# Side-chain replacements in a minibinder for a PqqD family protein

The target is a PqqD family protein from Acidobacteriota, or possibly one domain of it: MRPIARTNDLVVKRDTGQLYIEDVVNRKYIFLNPTSAYVWEKCDGKKDESAIAQEMGKDLGVDVSESFVSQIMNNLFAEELLVPEFM

The starting design is a 91-residue minibinder: GSKKIKPTYSHMFANPEDVEEYLEEFISEESRELYREVYKEVREAFEENPELESEEEIREFNKGIDKKTEEKLKKNGLPPFFHFIYVYQLQ

Modelled complex:
Amino acid sequence: MRPIARTNDLVVKRDTGQLYIEDVVNRKYIFLNPTSAYVWEKCDGKKDESAIAQEMGKDLGVDVSESFVSQIMNNLFAEELLVPEFM
Amino acid sequence: GSKKIKPTYSHMFANPEDVEEYLEEFISEESRELYREVYKEVREAFEENPELESEEEIREFNKGIDKKTEEKLKKNGLPPFFHFIYVYQLQ
């Protein structure tokens, strides 16, 4: 799956590497620490867990597993911050 | 009146199975107890400091936790793979 970071009804602010997201519809604030924010911002409808893990590993200079990225994606989905590419 | 904002949950603390899956995937057996301690400390910090009343206070509180946990992991030679997502329900 290649999810898309939701853009509607969110007010997104960046502070140092964290994202501070106000979800206007669900009436909540969501803090993503730098690692979670990285994954969310890479979700552009064109990358699956493997692609994001590879990019993250390159950017951080360490090996990053698909399972680690998948866990973050599942949490982002649970908070309605990702939209599936299709169905 | 002043609005109190409390964390409703975090994805790494609300489900113990998620914490243990993370530990099994990324953390050697010898280091897992340190990571369990880190997650417990973060959870306790949110539970013991519920009086965050503004976006700025929440932001600074989370930055402090990120810095503290990153420093603790680096000091012990552990990878910086630590993630959390905090949700604060408004009302």

The binder's C-terminal strand pairs with the target strand around Tyr29 and Phe31. Binder helix 3 lies over the same sheet, near target Lys13, Asp15 and Tyr20, while helix 1 and nearby loops meet the target helix bearing Phe68, Ile72 and Asn75.

Every structure and every reported effect on binding comes from computation rather than experiment. Each variant is made from and compared with the reference, the best design so far.

## 1. Positions 11, 83 and 84

With binder histidine 11 to valine, histidine 83 to leucine and phenylalanine 84 to tyrosine, predicted affinity falls. In the reference, His11 hydrogen-bonds to target Glu79, His83 rests against target Thr35, Phe68 and Ile72, and Phe84 pairs its backbone with target Asn33. Losing the histidines' polar rings may matter, but the variant has no reliable pose to show which replacement is responsible.

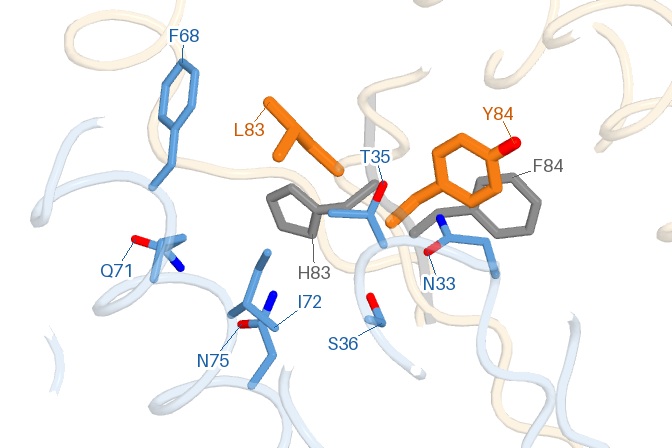
Histidine 83 to leucine and phenylalanine 84 to tyrosine near target Asn33, Phe68 and Ile72, with old side chains gray, new ones orange and target residues blue. Throughout, dashed lines are the polar contacts of just the one model drawn; the text goes by what most predictions agree on, which may be fewer bonds.

## 2. Positions 59 and 89

Binder arginine 59 to glutamine with glutamine 89 to alanine is strongly disfavored by the calculation. Arg59 forms a salt bridge with target Asp15, and Gln89 hydrogen-bonds to the backbone of target Asn26 and Arg27. The replacements remove a charge and a side-chain amide. Either could be costly, and the new complex cannot be modelled with confidence.

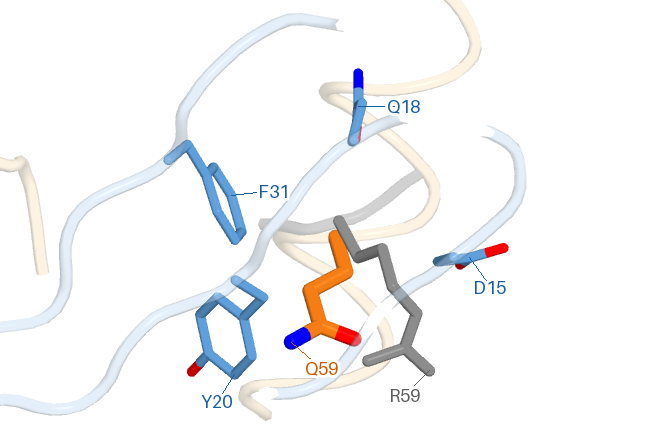
Arginine 59 to glutamine near target Asp15 and Tyr20, with the variant laid onto the reference pose.

## 3. Positions 18 and 26

Binder aspartate 18 to glutamate and phenylalanine 26 to tryptophan leave predicted affinity essentially unchanged. Asp18's backbone hydrogen bond to target Gln71 and Phe26's contact with target Ser65 both disappear. New hydrogen bonds, from binder His11 to target Asn75 and binder Arg59 to target Tyr20, may compensate. The starting design remains the reference.

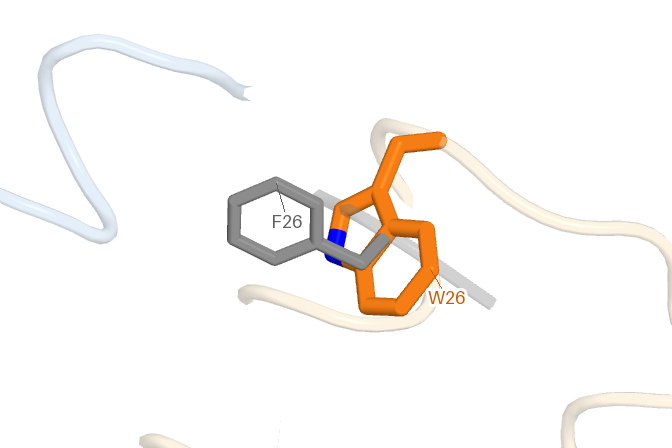
Phenylalanine 26 to tryptophan, with the old binder laid onto the new pose and no target residue close enough to draw.

## 4. Positions 25 and 85

Predicted affinity is lower with binder glutamate 25 to aspartate and isoleucine 85 to valine. Glu25 hydrogen-bonds to target Ser65, while Ile85 nestles among target Leu32, Ser36, Asn75 and Leu76. Each replacement removes one carbon, which could put a partner out of reach or leave a cavity. The pose is too uncertain to tell.

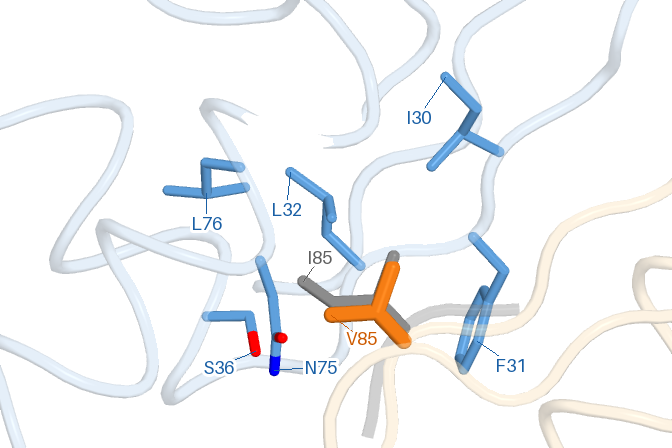
Isoleucine 85 to valine among target Leu32, Ser36, Asn75 and Leu76.

## 5. Positions 58 and 91

Binder isoleucine 58 to methionine with glutamine 91 to aspartate is expected to enhance affinity. Ile58 has no lasting target contact, whereas the longer, flexible methionine reaches target Tyr29. At the C-terminus, Asp91 turns a glancing contact with target Arg27 into a salt bridge. Both are plausible contributors, and both carry forward in the new reference.

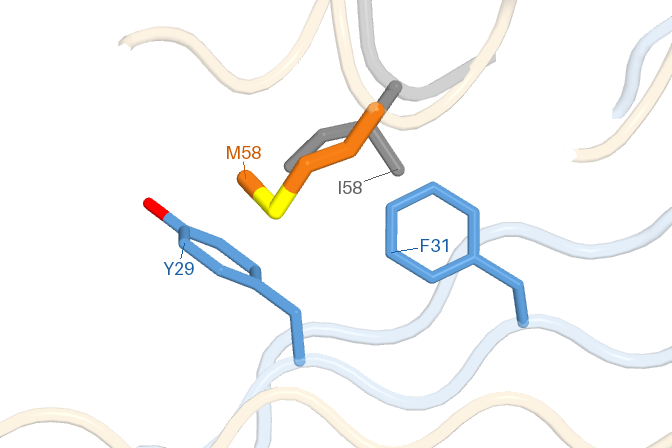
Isoleucine 58 to methionine beside target Tyr29 and Phe31.

## 6. Position 59

Binder arginine 59 to valine lowers predicted affinity. In this reference, Arg59 lies against target Tyr20 and Phe31, close to the like charge of target Lys13. Valine removes that repulsion but touches only Tyr20. The shorter reach seems to cost more than the relief is worth, even with binder Asp66 now contacting target Phe31.

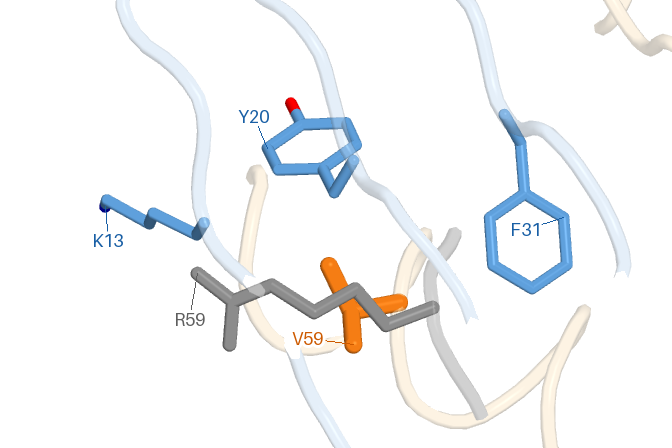
Arginine 59 to valine near target Lys13, Tyr20 and Phe31.

## 7. Positions 12, 82 and 91

With binder methionine 12 to glutamine, phenylalanine 82 to histidine and aspartate 91 to arginine, predicted affinity falls sharply. In the reference, Met12 only grazes target Asn75, Phe82's backbone hydrogen-bonds to target Asn33, and Asp91 pairs with target Arg27. The charge reversal could turn that last attraction into repulsion, though no dependable pose confirms it.

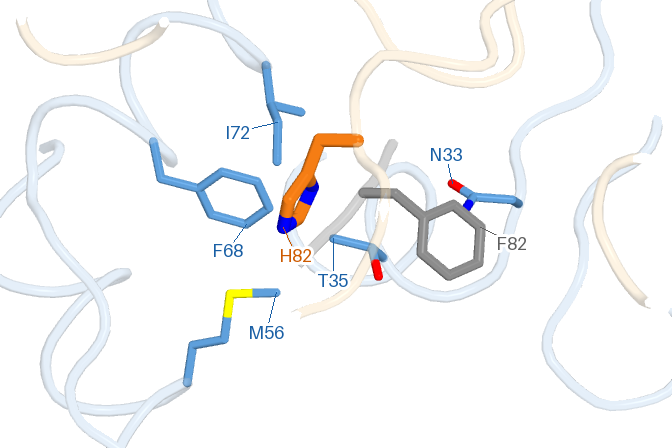
Phenylalanine 82 to histidine near target Asn33 and Phe68, with the variant laid onto the reference pose.

## 8. Positions 22, 82 and 90

Binder tyrosine 22 to methionine, phenylalanine 82 to glycine and leucine 90 to alanine are expected to reduce affinity greatly. Tyr22 contacts target Phe68, Phe82 holds target Asn33 through its backbone, and Leu90 covers target Arg27 and Tyr29. The replacements strip away bulk, and glycine may loosen the loop before the binder's pairing strand. The variant's position on the target is unresolved.

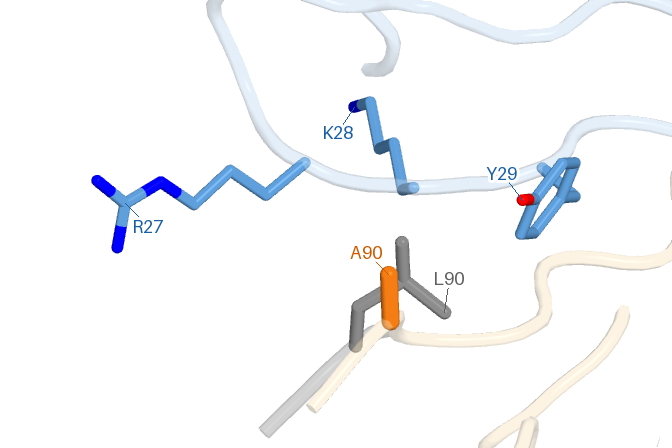
Leucine 90 to alanine beside target Arg27, Lys28 and Tyr29.

## 9. Positions 59, 81 and 83

The calculation disfavors binder arginine 59 to tyrosine, phenylalanine 81 to glutamate and histidine 83 to aspartate. Tyr59 preserves the contacts with target Tyr20 and Phe31. Glu81, however, gives up target Val62, Val64 and Phe68, while Asp83 keeps target Ile72 but loses the hydrogen bond to target Asn75. Two carboxylates probably suit this largely nonpolar surface poorly.

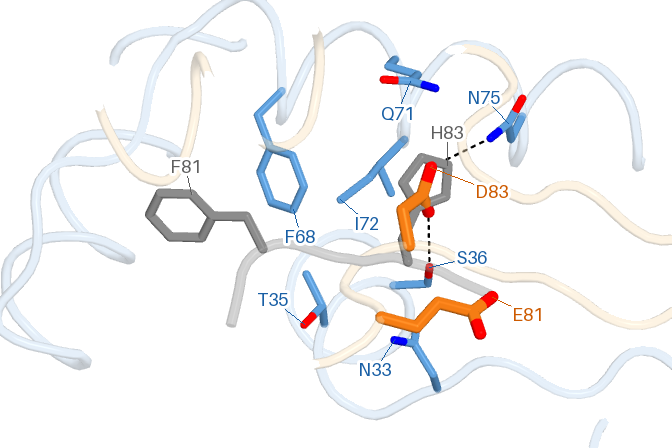
Histidine 83 to aspartate and phenylalanine 81 to glutamate near target Phe68, Ile72 and Asn75.

## 10. Positions 59, 66 and 84

Predicted affinity holds about level with binder arginine 59 to histidine, aspartate 66 to lysine and phenylalanine 84 to leucine, so the reference stays. His59 still covers target Tyr20 and Phe31, and Leu84 retains backbone pairing with target Asn33, which may explain the tolerance. Lys66 loses the hydrogen bond to target Gln18, and binder Glu55 and Lys63 lose their salt bridges, without evident net cost.

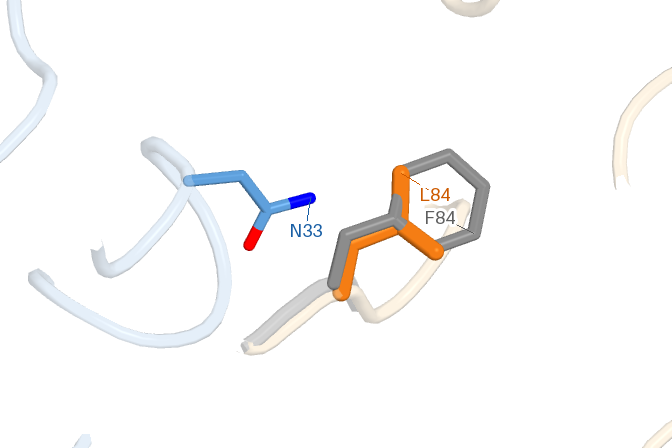
Phenylalanine 84 to leucine beside target Asn33.

## 11. Positions 66, 86 and 90

With binder aspartate 66 to glutamine, tyrosine 86 to threonine and leucine 90 to tyrosine, predicted affinity rises. Gln66 trades a hydrogen bond to target Gln18 for one to target Asn33. Thr86 gives up packing against target Phe31 but keeps the backbone pairing. Tyr90 retains leucine's contacts, extends over target Lys28 and hydrogen-bonds to target Glu22, which also gains a salt bridge from binder Lys3.

A ring with a hydroxyl suits this mixed aromatic and charged patch, though its own contribution is not isolated. All three replacements enter the reference.

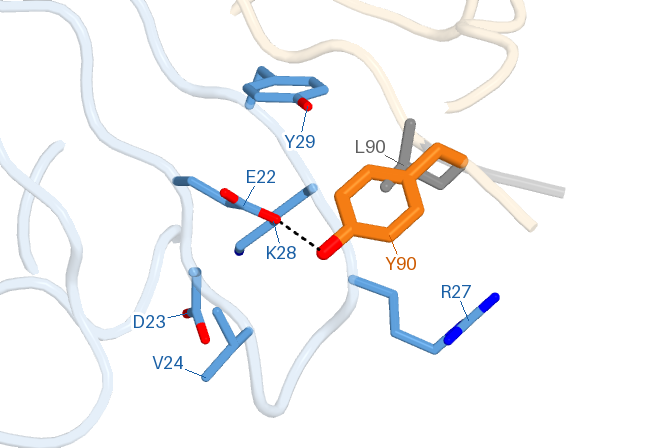
Leucine 90 to tyrosine among target Glu22, Arg27, Lys28 and Tyr29.

## 12. Position 18

Predicted affinity is higher with binder aspartate 18 to leucine, which joins the reference. Asp18 touches target Gln71, yet Leu18 has no persistent target contact, so direct packing does not explain the gain. The effect may be indirect: binder His11 shifts from target Asn75 toward Ala78 and Glu79, binder Glu25 hydrogen-bonds to target Ser67, and binder Tyr9 releases target Glu79.

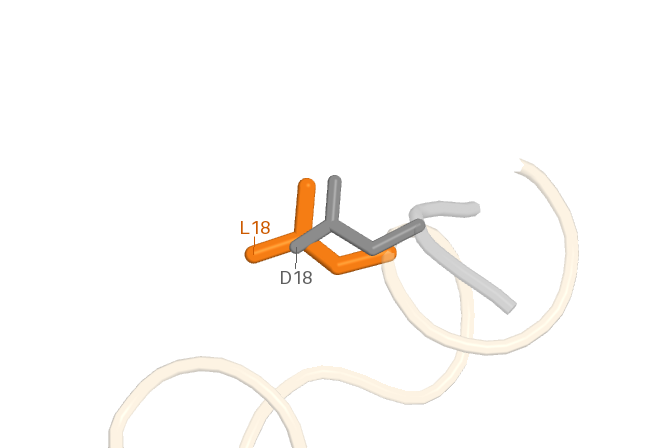
Aspartate 18 to leucine, with the old binder laid onto the new pose and no target residue near enough to draw.

## 13. Positions 11 and 83

Binder histidine 11 to valine with histidine 83 to leucine brings a large fall in predicted affinity. Val11 loses the contacts with target Ala78 and Glu79 and merely brushes target Asn75. His83 hydrogen-bonds to the backbone of target Phe68 and touches Phe68, Gln71 and Ile72, whereas Leu83 keeps only Ile72. As in variant 1, which shares this pair, nonpolar side chains appear to be poor substitutes for at least one of the histidines.

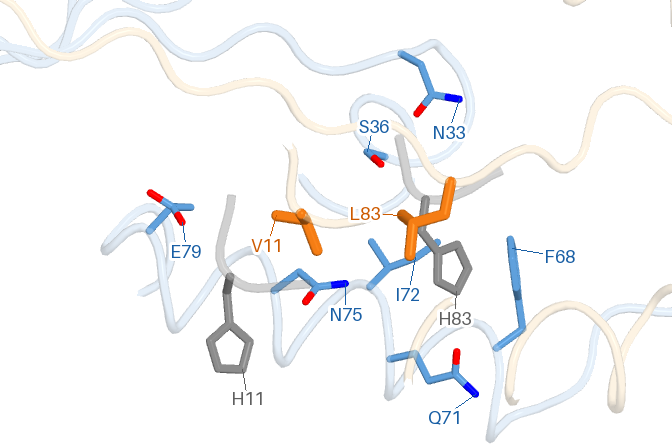
Histidine 83 to leucine and histidine 11 to valine near target Phe68, Ile72, Asn75 and Glu79.

## 14. Positions 9, 59 and 63

Binder tyrosine 9 to lysine, arginine 59 to valine and lysine 63 to arginine are expected to reduce affinity. Lys9 creates a salt bridge with target Glu79, where Tyr9 has no stable contact, and Arg63 preserves the one with target Asp15. Val59 still touches target Tyr20 but forfeits arginine's hydrogen bond to it and its salt bridge with Asp15. Given variant 6, valine is the likeliest cause.

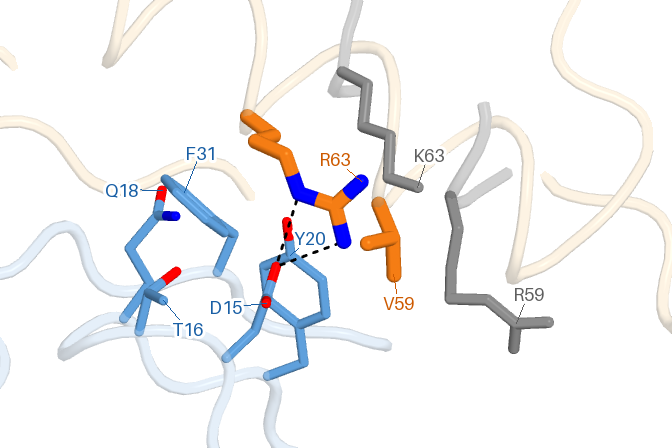
Arginine 59 to valine and lysine 63 to arginine near target Asp15 and Tyr20.

## 15. Positions 3, 58 and 83

Predicted affinity is much lower with binder lysine 3 to aspartate, methionine 58 to asparagine and histidine 83 to threonine. Asp3 loses lysine's salt bridge with target Glu22 and hydrogen bond to target Tyr29. The short, polar Asn58 abandons the aromatic patch of target Tyr20, Tyr29 and Phe31. Thr83 gains a hydrogen bond to target Ser36 but loses target Phe68 and Gln71. Any of these losses could contribute.

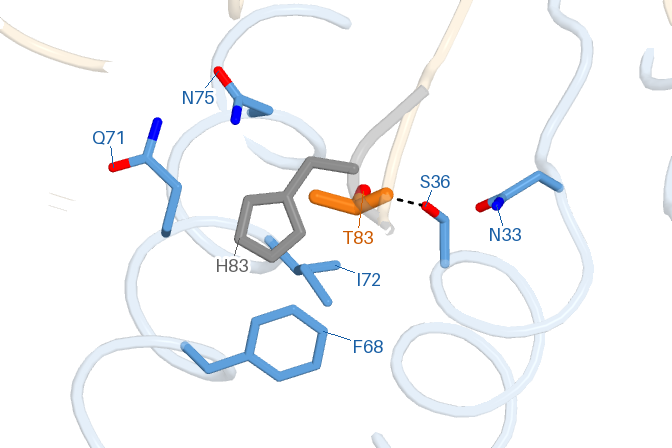
Histidine 83 to threonine near target Ser36, Phe68, Gln71 and Ile72.

## 16. Position 59

Binder arginine 59 to valine, alone on the current reference, is disfavored by the calculation. The salt bridge with target Asp15 and hydrogen bond to target Tyr20 vanish, leaving only packing against Tyr20. Across both references in which it is tested alone, valine seems too short to reach beyond that ring.

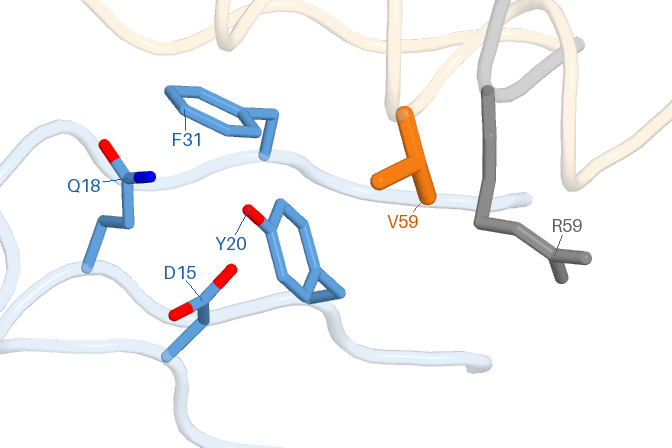
Arginine 59 to valine near target Asp15, Tyr20 and Phe31.

## The resulting design

Variant 12 is the best overall, with a confidently modelled interface and far higher predicted affinity than the start. It carries Leu18, Met58, Gln66, Thr86, Tyr90 and Asp91.

Final sequence: GSKKIKPTYSHMFANPELVEEYLEEFISEESRELYREVYKEVREAFEENPELESEEEMREFNKGIQKKTEEKLKKNGLPPFFHFITVYQYD

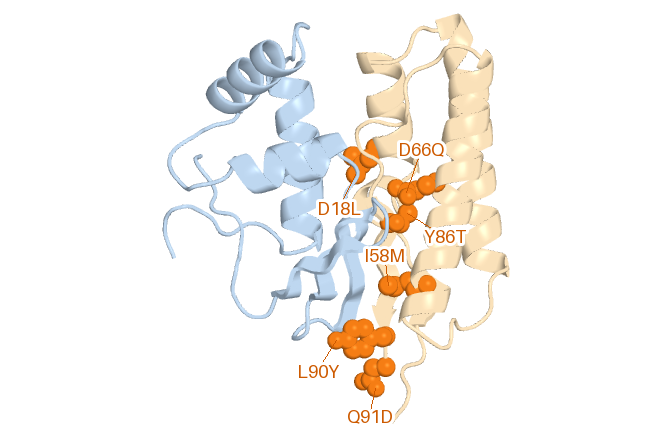
The whole final complex, with the target pale blue, the binder pale orange and side chains that differ from the start as orange spheres.

## What the target wants

The predictions favor a binder strand paired with target Arg27, Tyr29 and Phe31 through positions 90, 88 and 86. Along it, binder Ile85 fits against target Leu32, Gln89 supplies backbone-directed hydrogen bonds, and Tyr90 combines ring packing with a hydrogen bond to target Glu22.

Over the sheet, they favor a long nonpolar side chain at binder position 58 for target Tyr20, Tyr29 and Phe31. Position 59 needs reach: arginine serves, and histidine is tolerated in one combination. Binder Lys3, Glu55 and Lys63 complement target Glu22, Lys13 and Asp15, respectively. Along the target helix, they favor keeping binder His11 and His83, which both pack and hydrogen-bond. Leu18 appears to help indirectly, while Gln66 and Asp91 have no steady contacts in the final model.

The clearest thing to avoid is valine at binder position 59. The calculations also caution against replacing both histidines with aliphatic residues, placing acids at 3, 81 or 83, placing arginine at 91, and shrinking 58, 82, 85, 89 or 90, although that evidence comes only from combined replacements.